# Fitting a minibinder to a helical face of SlyA

How does a protein grip a helix that offers mostly alanines and a few branched hydrophobic side chains, with polar groups close by? That is the problem posed by this site on the transcriptional regulator SlyA from Pseudomonadota.

Target sequence: MVPPRGKEQFGFDLARLARLWRARLDERLAPLGLTQAKWTILLHLSKADGHLPQRELVDRVGVEGPTLVRVLDGLERLGLLERRDCPTDRRSKIVHLTPAATPLIVEIAAIAAALRTEVMTGLDDADLDLCQRIIARMTSNLGGNRAEDGDAQ

Starting 85-residue minibinder: SSEERARELARRLLRLYERLLGARNLEEARRLAREYIKIAKELGELLKENGIEKVVYRESEDSEITLTMRKGQQYLKIKAKPVSQ

A model of the two together, with the target as the first chain:
Amino acid sequence: MVPPRGKEQFGFDLARLARLWRARLDERLAPLGLTQAKWTILLHLSKADGHLPQRELVDRVGVEGPTLVRVLDGLERLGLLERRDCPTDRRSKIVHLTPAATPLIVEIAAIAAALRTEVMTGLDDADLDLCQRIIARMTSNLGGNRAEDGDAQ
Amino acid sequence: SSEERARELARRLLRLYERLLGARNLEEARRLAREYIKIAKELGELLKENGIEKVVYRESEDSEITLTMRKGQQYLKIKAKPVSQ
Repeated sequence: MVPPRGKEQFGFDLARLARLWRARLDERLAPLGLTQAKWTILLHLSKADGHLPQRELVDRVGVEGPTLVRVLDGLERLGLLERRDCPTDRRSKIVHLTPAATPLIVEIAAIAAALRTEVMTGLDDADLDLCQRIIARMTSNLGGNRAEDGDAQ
Repeated sequence: SSEERARELARRLLRLYERLLGARNLEEARRLAREYIKIAKELGELLKENGIEKVVYRESEDSEITLTMRKGQQYLKIKAKPVSQ
């Protein structure tokens, strides 16, 4: 018999689920040479029409600037992105996806989709709909209606 | 025409991506991804050969694909919802 869950435990369970989900995704993406920072950057750029100012990418990914620069160096060496000077502010860089990134982004999407299906195993649509509405309400209560796609699973 | 063929390839890409997002298992997801990549390459080559700078296919507000050619490079934007198999 599973003990009843209280409201206090719900928050811990949600955080644990999020960490486990991301950990499993990282494991599956590692053979492609992708750390969490790398696939997160690629996804944020993809959702932003393939380019973002570097400072905005720092904010979206949530790492320190020097750390982001090192990861961007690696992705550029792989030919997956380029950095260009901003025409209106020469102190700024614009990060651009290259077309070479498209196959990798599609593979990331495929792996994420397959994992999502595995996580949803044994759940019916009505329960998933209810859960989604509950999560959306809790997100709204915290003021989180912003379109941040980097946390999508 | 080349524009009509480009739009048909774009439609196929959108459908493949929607199926990919709703894939039941890793084997299915990888198969759909390989087919997607093949068609995307074909579409990019078609646009380049014919000097076509942009193709858009829209099924709905939530289902759209755009491929843009700029300076010989292709850029792809897709908005899609999963479709279960």

All structures and outcomes here are computed predictions, unconfirmed by experiment. Each round is compared with the reference, the best design so far, which is initially the starting sequence.

## 1. p.Leu21Trp

What happens when binder Leu21, in helix 1, becomes tryptophan?

The variant is a poorer predicted binder. Leucine only grazes target Ala113 and Arg116, and with tryptophan the binder cannot be placed reliably. The indole may be too bulky here, and leucine stays.

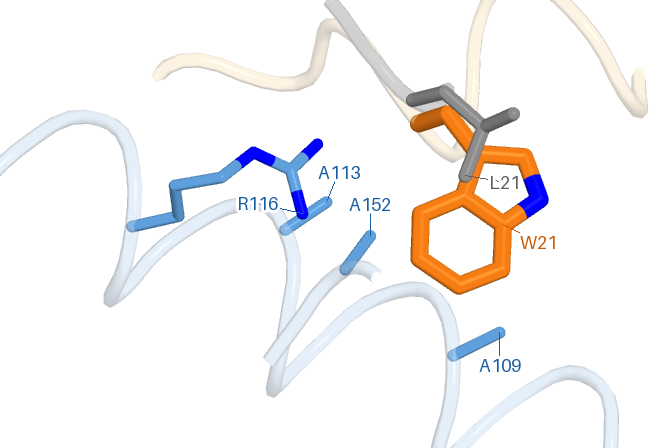
The p.Leu21Trp site, with the old side chain gray, the new one orange and target residues, including Ala109, Ala113 and Arg116, blue. In every panel, a dashed line is a polar contact in that particular model; the text follows the consensus of the predictions, so the two can differ.

## 2. p.Ile37Trp

How does tryptophan fare in place of binder Ile37, in helix 2?

It gives a poorer predicted binder and is dropped. Isoleucine rests against target Pro103 and Val106, whereas the variant has no dependable pose. A large, rigid ring probably fits this space badly.

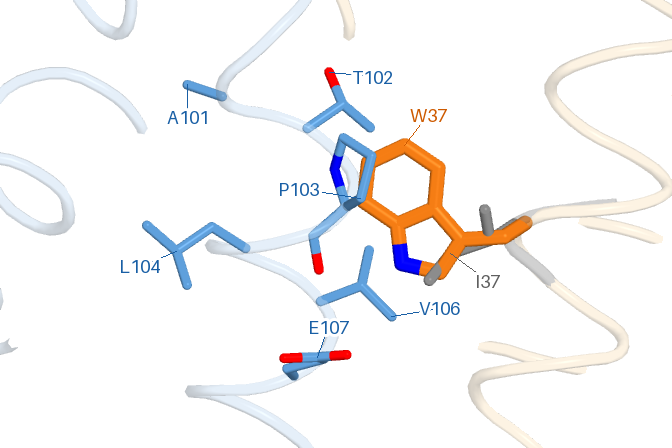
The p.Ile37Trp variant laid onto the reference pose, near target Pro103, Val106 and Glu107.

## 3. p.Ala33Val

What follows from valine at binder position 33, in helix 2?

The result is a poorer predicted binder. Alanine lightly touches target Val106 and Ala110, and valine leaves the docking uncertain. Its branching could crowd the target or strain the binder's helix, so alanine remains.

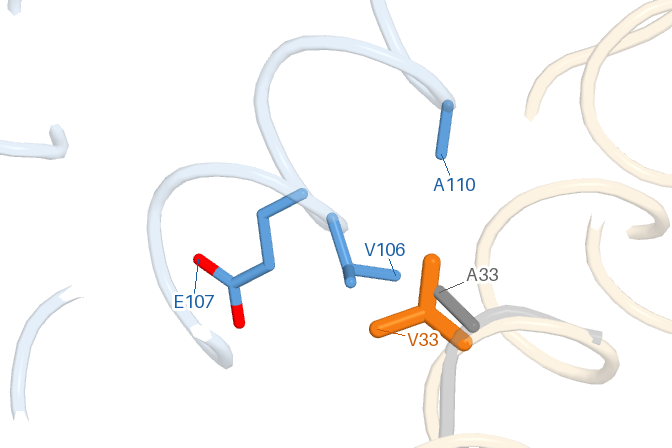
The p.Ala33Val variant laid onto the reference pose, beside target Val106, Glu107 and Ala110.

## 4. p.Ala29Gly

What if binder Ala29, in helix 2, becomes glycine?

This is a far better predicted binder and becomes the reference. Alanine presses against target Ala110, while glycine hardly meets it. Less contact does not itself explain the gain, but removing the methyl may let the helices settle together more comfortably.

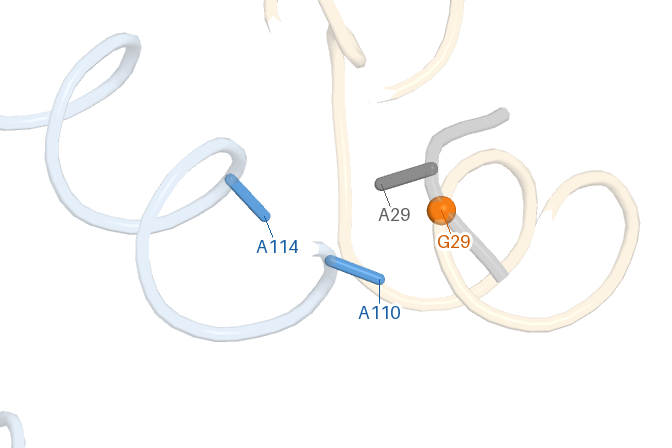
The p.Ala29Gly site with target Ala110 and Ala114.

## 5. p.Gly29Leu

How does leucine compare at the same position?

It makes a far poorer predicted binder, so glycine is kept. The slight contact with target Ala110 gives way to an unresolved pose. Glycine outranks both alanine and leucine, suggesting little room for a side chain.

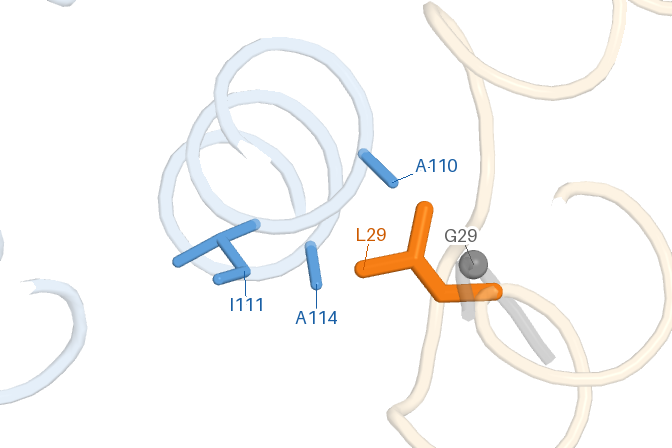
The p.Gly29Leu variant laid onto the reference pose, facing target Ala110, Ile111 and Ala114.

## 6. p.Leu20Ile + p.Arg24Lys + p.Tyr36Phe + p.Leu76Met

What do these conservative mutations in helix 1, the following loop, helix 2 and strand 3 do together?

They produce a far better predicted binder, and all enter the reference. Binder Ile20 still sits against target Ala109 and Ala110, Lys24 still skims target Thr117, and Phe36, lacking tyrosine's hydroxyl, still covers target Val106. Flexible Met76 reaches target Thr102, where leucine had no consistent partner. That contact may help, but no single mutation can take the credit.

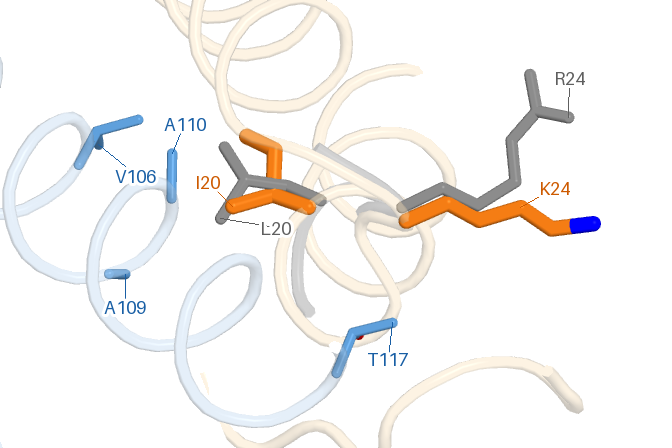
The p.Leu20Ile + p.Arg24Lys sites with target Val106, Ala109, Ala110 and Thr117.

## 7. p.Ala23Phe + p.Leu26Ile + p.Gln74Leu + p.Lys77Tyr

How does this more hydrophobic set in the loop, helix 2 and strand 3 perform?

It yields a much poorer predicted binder and is discarded. In the reference, binder Ala23 shares a backbone hydrogen bond with target Thr117, Leu26 lies against target Ile111, Gln74 brushes target Pro99, and Lys77 meets target Asp49. The variant cannot be positioned with confidence. Added loop bulk or the lost positive charge could be responsible.

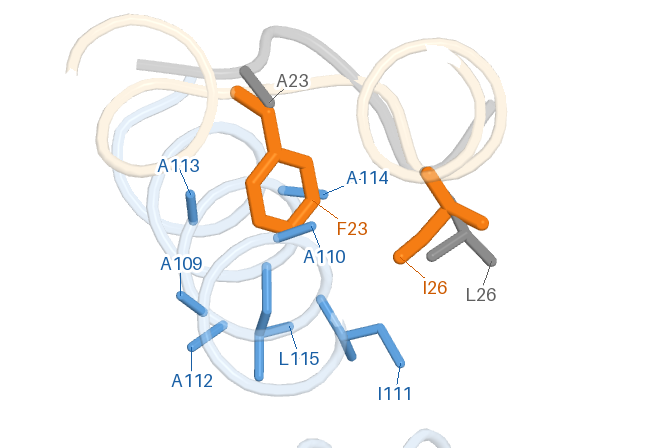
The p.Ala23Phe + p.Leu26Ile sites laid onto the reference pose, along target Ala109 to Leu115.

## 8. p.Gly29Ala + p.Lys41Tyr + p.Arg70Lys + p.Gln73Glu

What comes of changing helix 2 together with strands 2 and 3?

A far poorer predicted binder results, and the reference stands. Beforehand, binder Gly29 grazes target Ala110 and Gln73 leans on target Pro99, while binder Lys41 and Arg70 make no lasting contact. Afterward, the pose is uncertain. Restoring Ala29 is a plausible cause given round 4, though the other mutations may contribute.

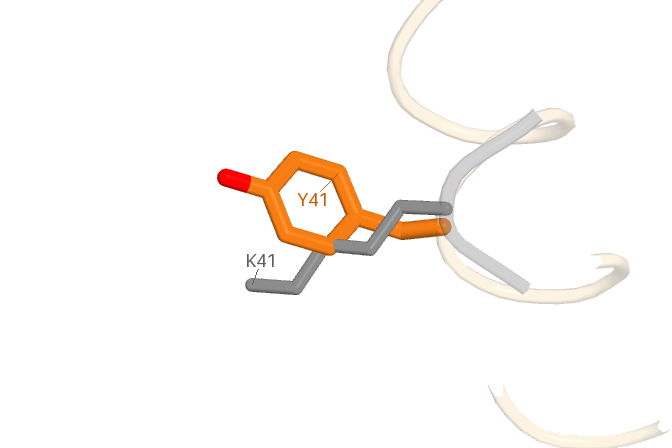
The p.Lys41Tyr site laid onto the reference pose, with no target residue near enough to draw.

## 9. p.Phe36Met

What is the effect of methionine at binder position 36, in helix 2?

The variant is a poorer predicted binder and is set aside. Both side chains contact target Val106, but binder Ala33 loses its contact with target Glu107. The rigid ring may seat the helix better than a flexible chain does.

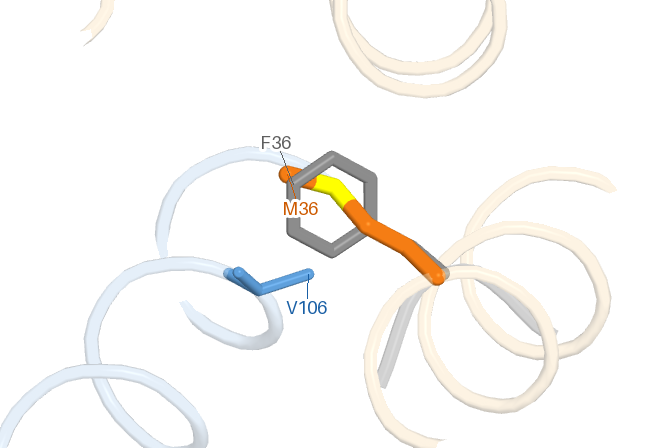
The p.Phe36Met site with target Val106.

## 10. p.Tyr75Val

What happens when valine replaces binder Tyr75, in strand 3?

This gives a poorer predicted binder, so tyrosine stays. Its ring lies against target Pro99, whereas valine finds no stable contact. Aromatic faces pair well with proline rings, and valine is probably too short to substitute.

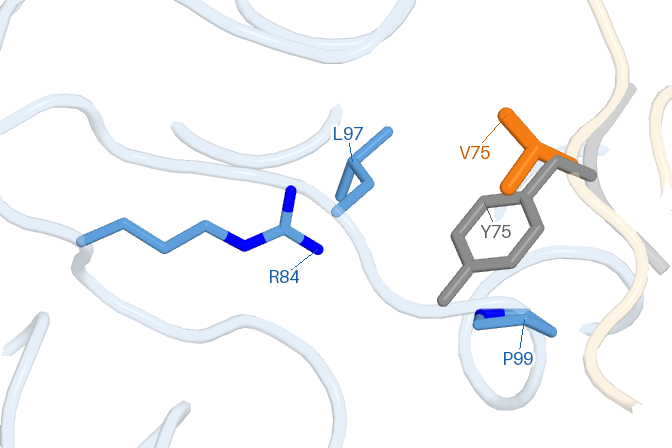
The p.Tyr75Val site with target Arg84, Leu97 and Pro99.

## 11. p.Phe36Leu

How does leucine fare in place of binder Phe36?

It makes a far poorer predicted binder, and phenylalanine is retained. Contact with target Val106 persists, and binder Arg30 even gains a salt bridge to target Glu107, so the contacts do not explain the drop. Together with round 9, it suggests that aromatic shape matters beyond hydrophobicity.

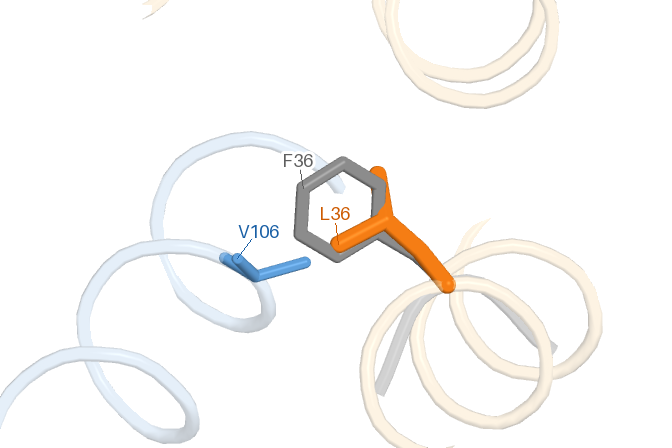
The p.Phe36Leu site with target Val106.

## 12. p.Tyr17Trp + p.Leu21Phe + p.Ala23Ile + p.Lys24Glu

What do larger side chains and a charge reversal do to helix 1 and its loop?

The design is a much poorer predicted binder and is not kept. In the reference, binder Tyr17 rests on target Ala109. Binder Leu21 and Ala23 have backbone hydrogen bonds with target Arg116 and Thr117 respectively, and binder Lys24 just reaches that threonine. No reliable arrangement emerges for the variant, perhaps because extra bulk holds the hydrogen-bonding partners apart.

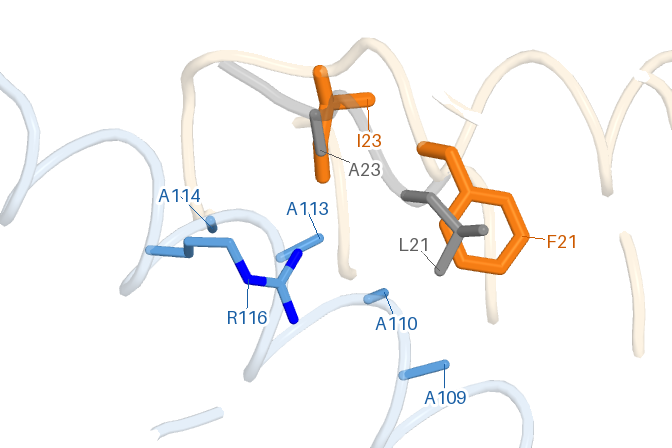
The p.Leu21Phe + p.Ala23Ile sites near target Ala109, Ala113, Ala114 and Arg116.

## 13. p.Arg30Lys

What if lysine replaces binder Arg30, in helix 2?

It is a comparable predicted binder, leaving the reference unchanged. Either residue makes only glancing contact with target Ala110. Keeping the positive charge at a peripheral position presumably disturbs little.

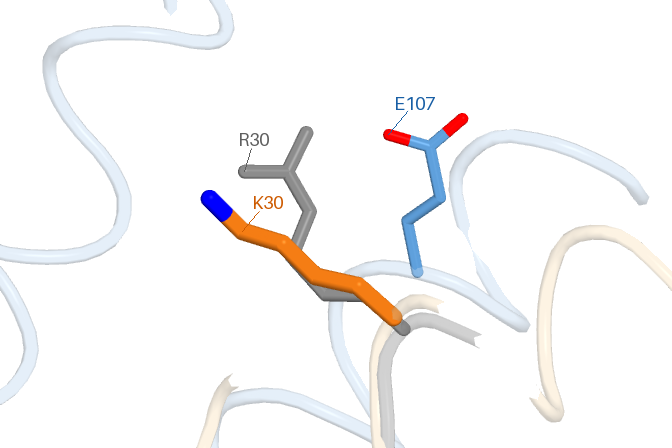
The p.Arg30Lys site with target Glu107.

## 14. p.Leu21Ile + p.Leu26Val + p.Gln74Phe + p.Met76Glu

How do these mutations across both helices and strand 3 combine?

They give a far poorer predicted binder, and none is carried forward. In the reference, binder Leu21 hydrogen-bonds with target Arg116, binder Leu26 and Met76 meet target Ile111 and Thr102, and binder Gln74 skims target Pro99. The variant's placement is unresolved. Branching near the helical backbone or a charge replacing methionine might hurt, but the effects cannot be separated.

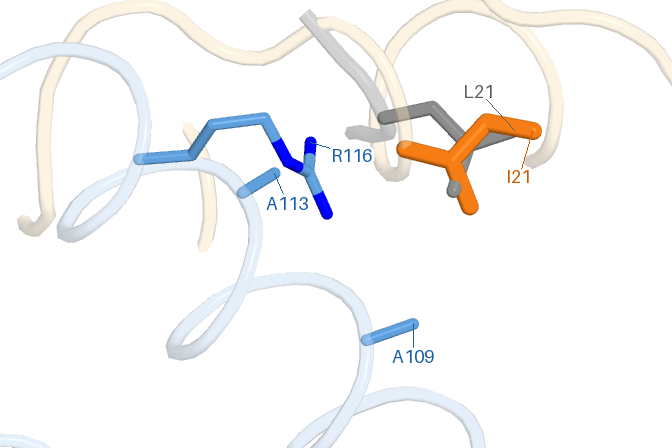
The p.Leu21Ile site with target Ala109, Ala113 and Arg116.

## 15. p.Ala40Trp

What does tryptophan do in place of binder Ala40, in helix 2?

It makes a better predicted binder, which becomes the reference. Alanine has no regular contact with the target, while tryptophan reaches target Thr102 and Pro103. Its broad ring probably fills vacant space, unlike at position 37, where isoleucine already touches the target.

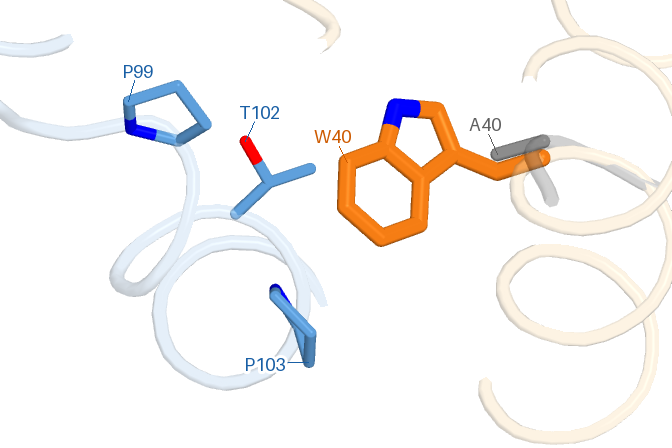
The p.Ala40Trp site with target Pro99, Thr102 and Pro103.

## 16. p.Ala23Ile + p.Asn25Ile + p.Tyr75Trp + p.Lys77Asn

What results from these paired changes in the loop and strand 3?

The variant is a far poorer predicted binder, so the reference holds. There, binder Ala23 hydrogen-bonds with target Thr117, Asn25 brushes target Ala114, Tyr75 covers target Pro99, and Lys77 forms a salt bridge with target Asp49. The variant has no trustworthy pose. Like round 7, it enlarges binder Ala23 and removes the Lys77 charge, but neither change is tested alone.

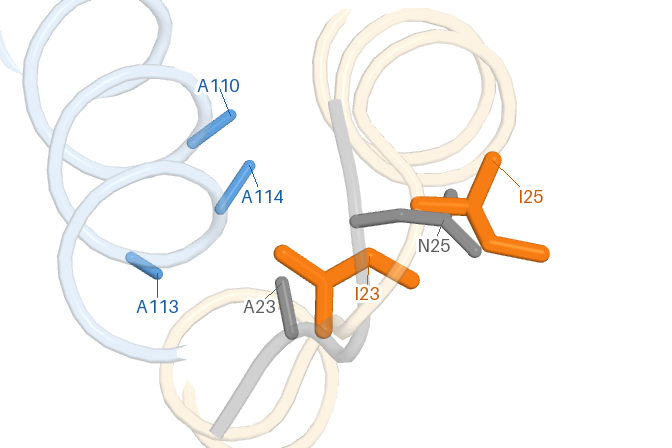
The p.Ala23Ile + p.Asn25Ile sites laid onto the reference pose, near target Ala110, Ala113 and Ala114.

## The resulting design

The best design comes from round 15 and is a far better predicted binder than the start. It carries p.Leu20Ile + p.Arg24Lys + p.Ala29Gly + p.Tyr36Phe + p.Ala40Trp + p.Leu76Met, and its interface is modelled with confidence.

Final sequence: SSEERARELARRLLRLYERILGAKNLEEGRRLAREFIKIWKELGELLKENGIEKVVYRESEDSEITLTMRKGQQYMKIKAKPVSQ

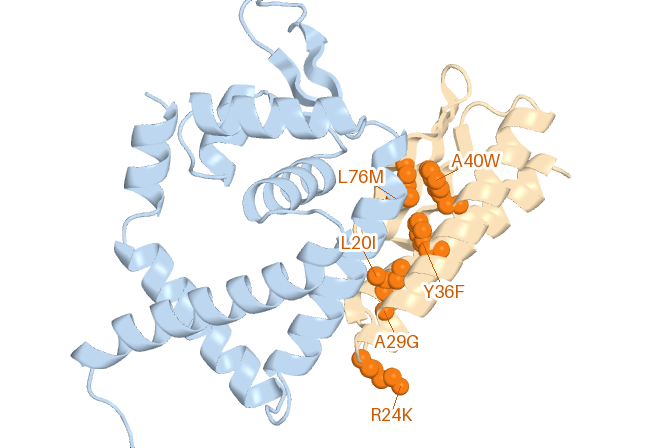
The whole final complex, with the target pale blue, the binder pale orange and side chains that differ from the start as orange spheres.

The predictions favor small binder residues opposite target Ala110, namely glycine at 29 and alanine at 33. They favor aromatic rings further along the site: Phe36 against target Val106, Trp40 against target Thr102 and Pro103, and Tyr75 against target Pro99.

Around these, the favored design keeps hydrophobic contacts from binder Tyr17 and Ile20 to target Ala109, Leu26 to target Ile111, Ile37 to target Pro103, and Met76 to target Thr102, with Gln73 also resting on target Pro99. Its polar links are backbone hydrogen bonds at binder Leu21 and Ala23 and a salt bridge from Lys77 to target Asp49.

The predictions disfavor added bulk at binder positions 21, 29, 33 and 37, and loss of the ring at 36 or 75. Enlarging Ala23 or neutralizing Lys77 also looks risky, although that evidence comes only from combined mutations.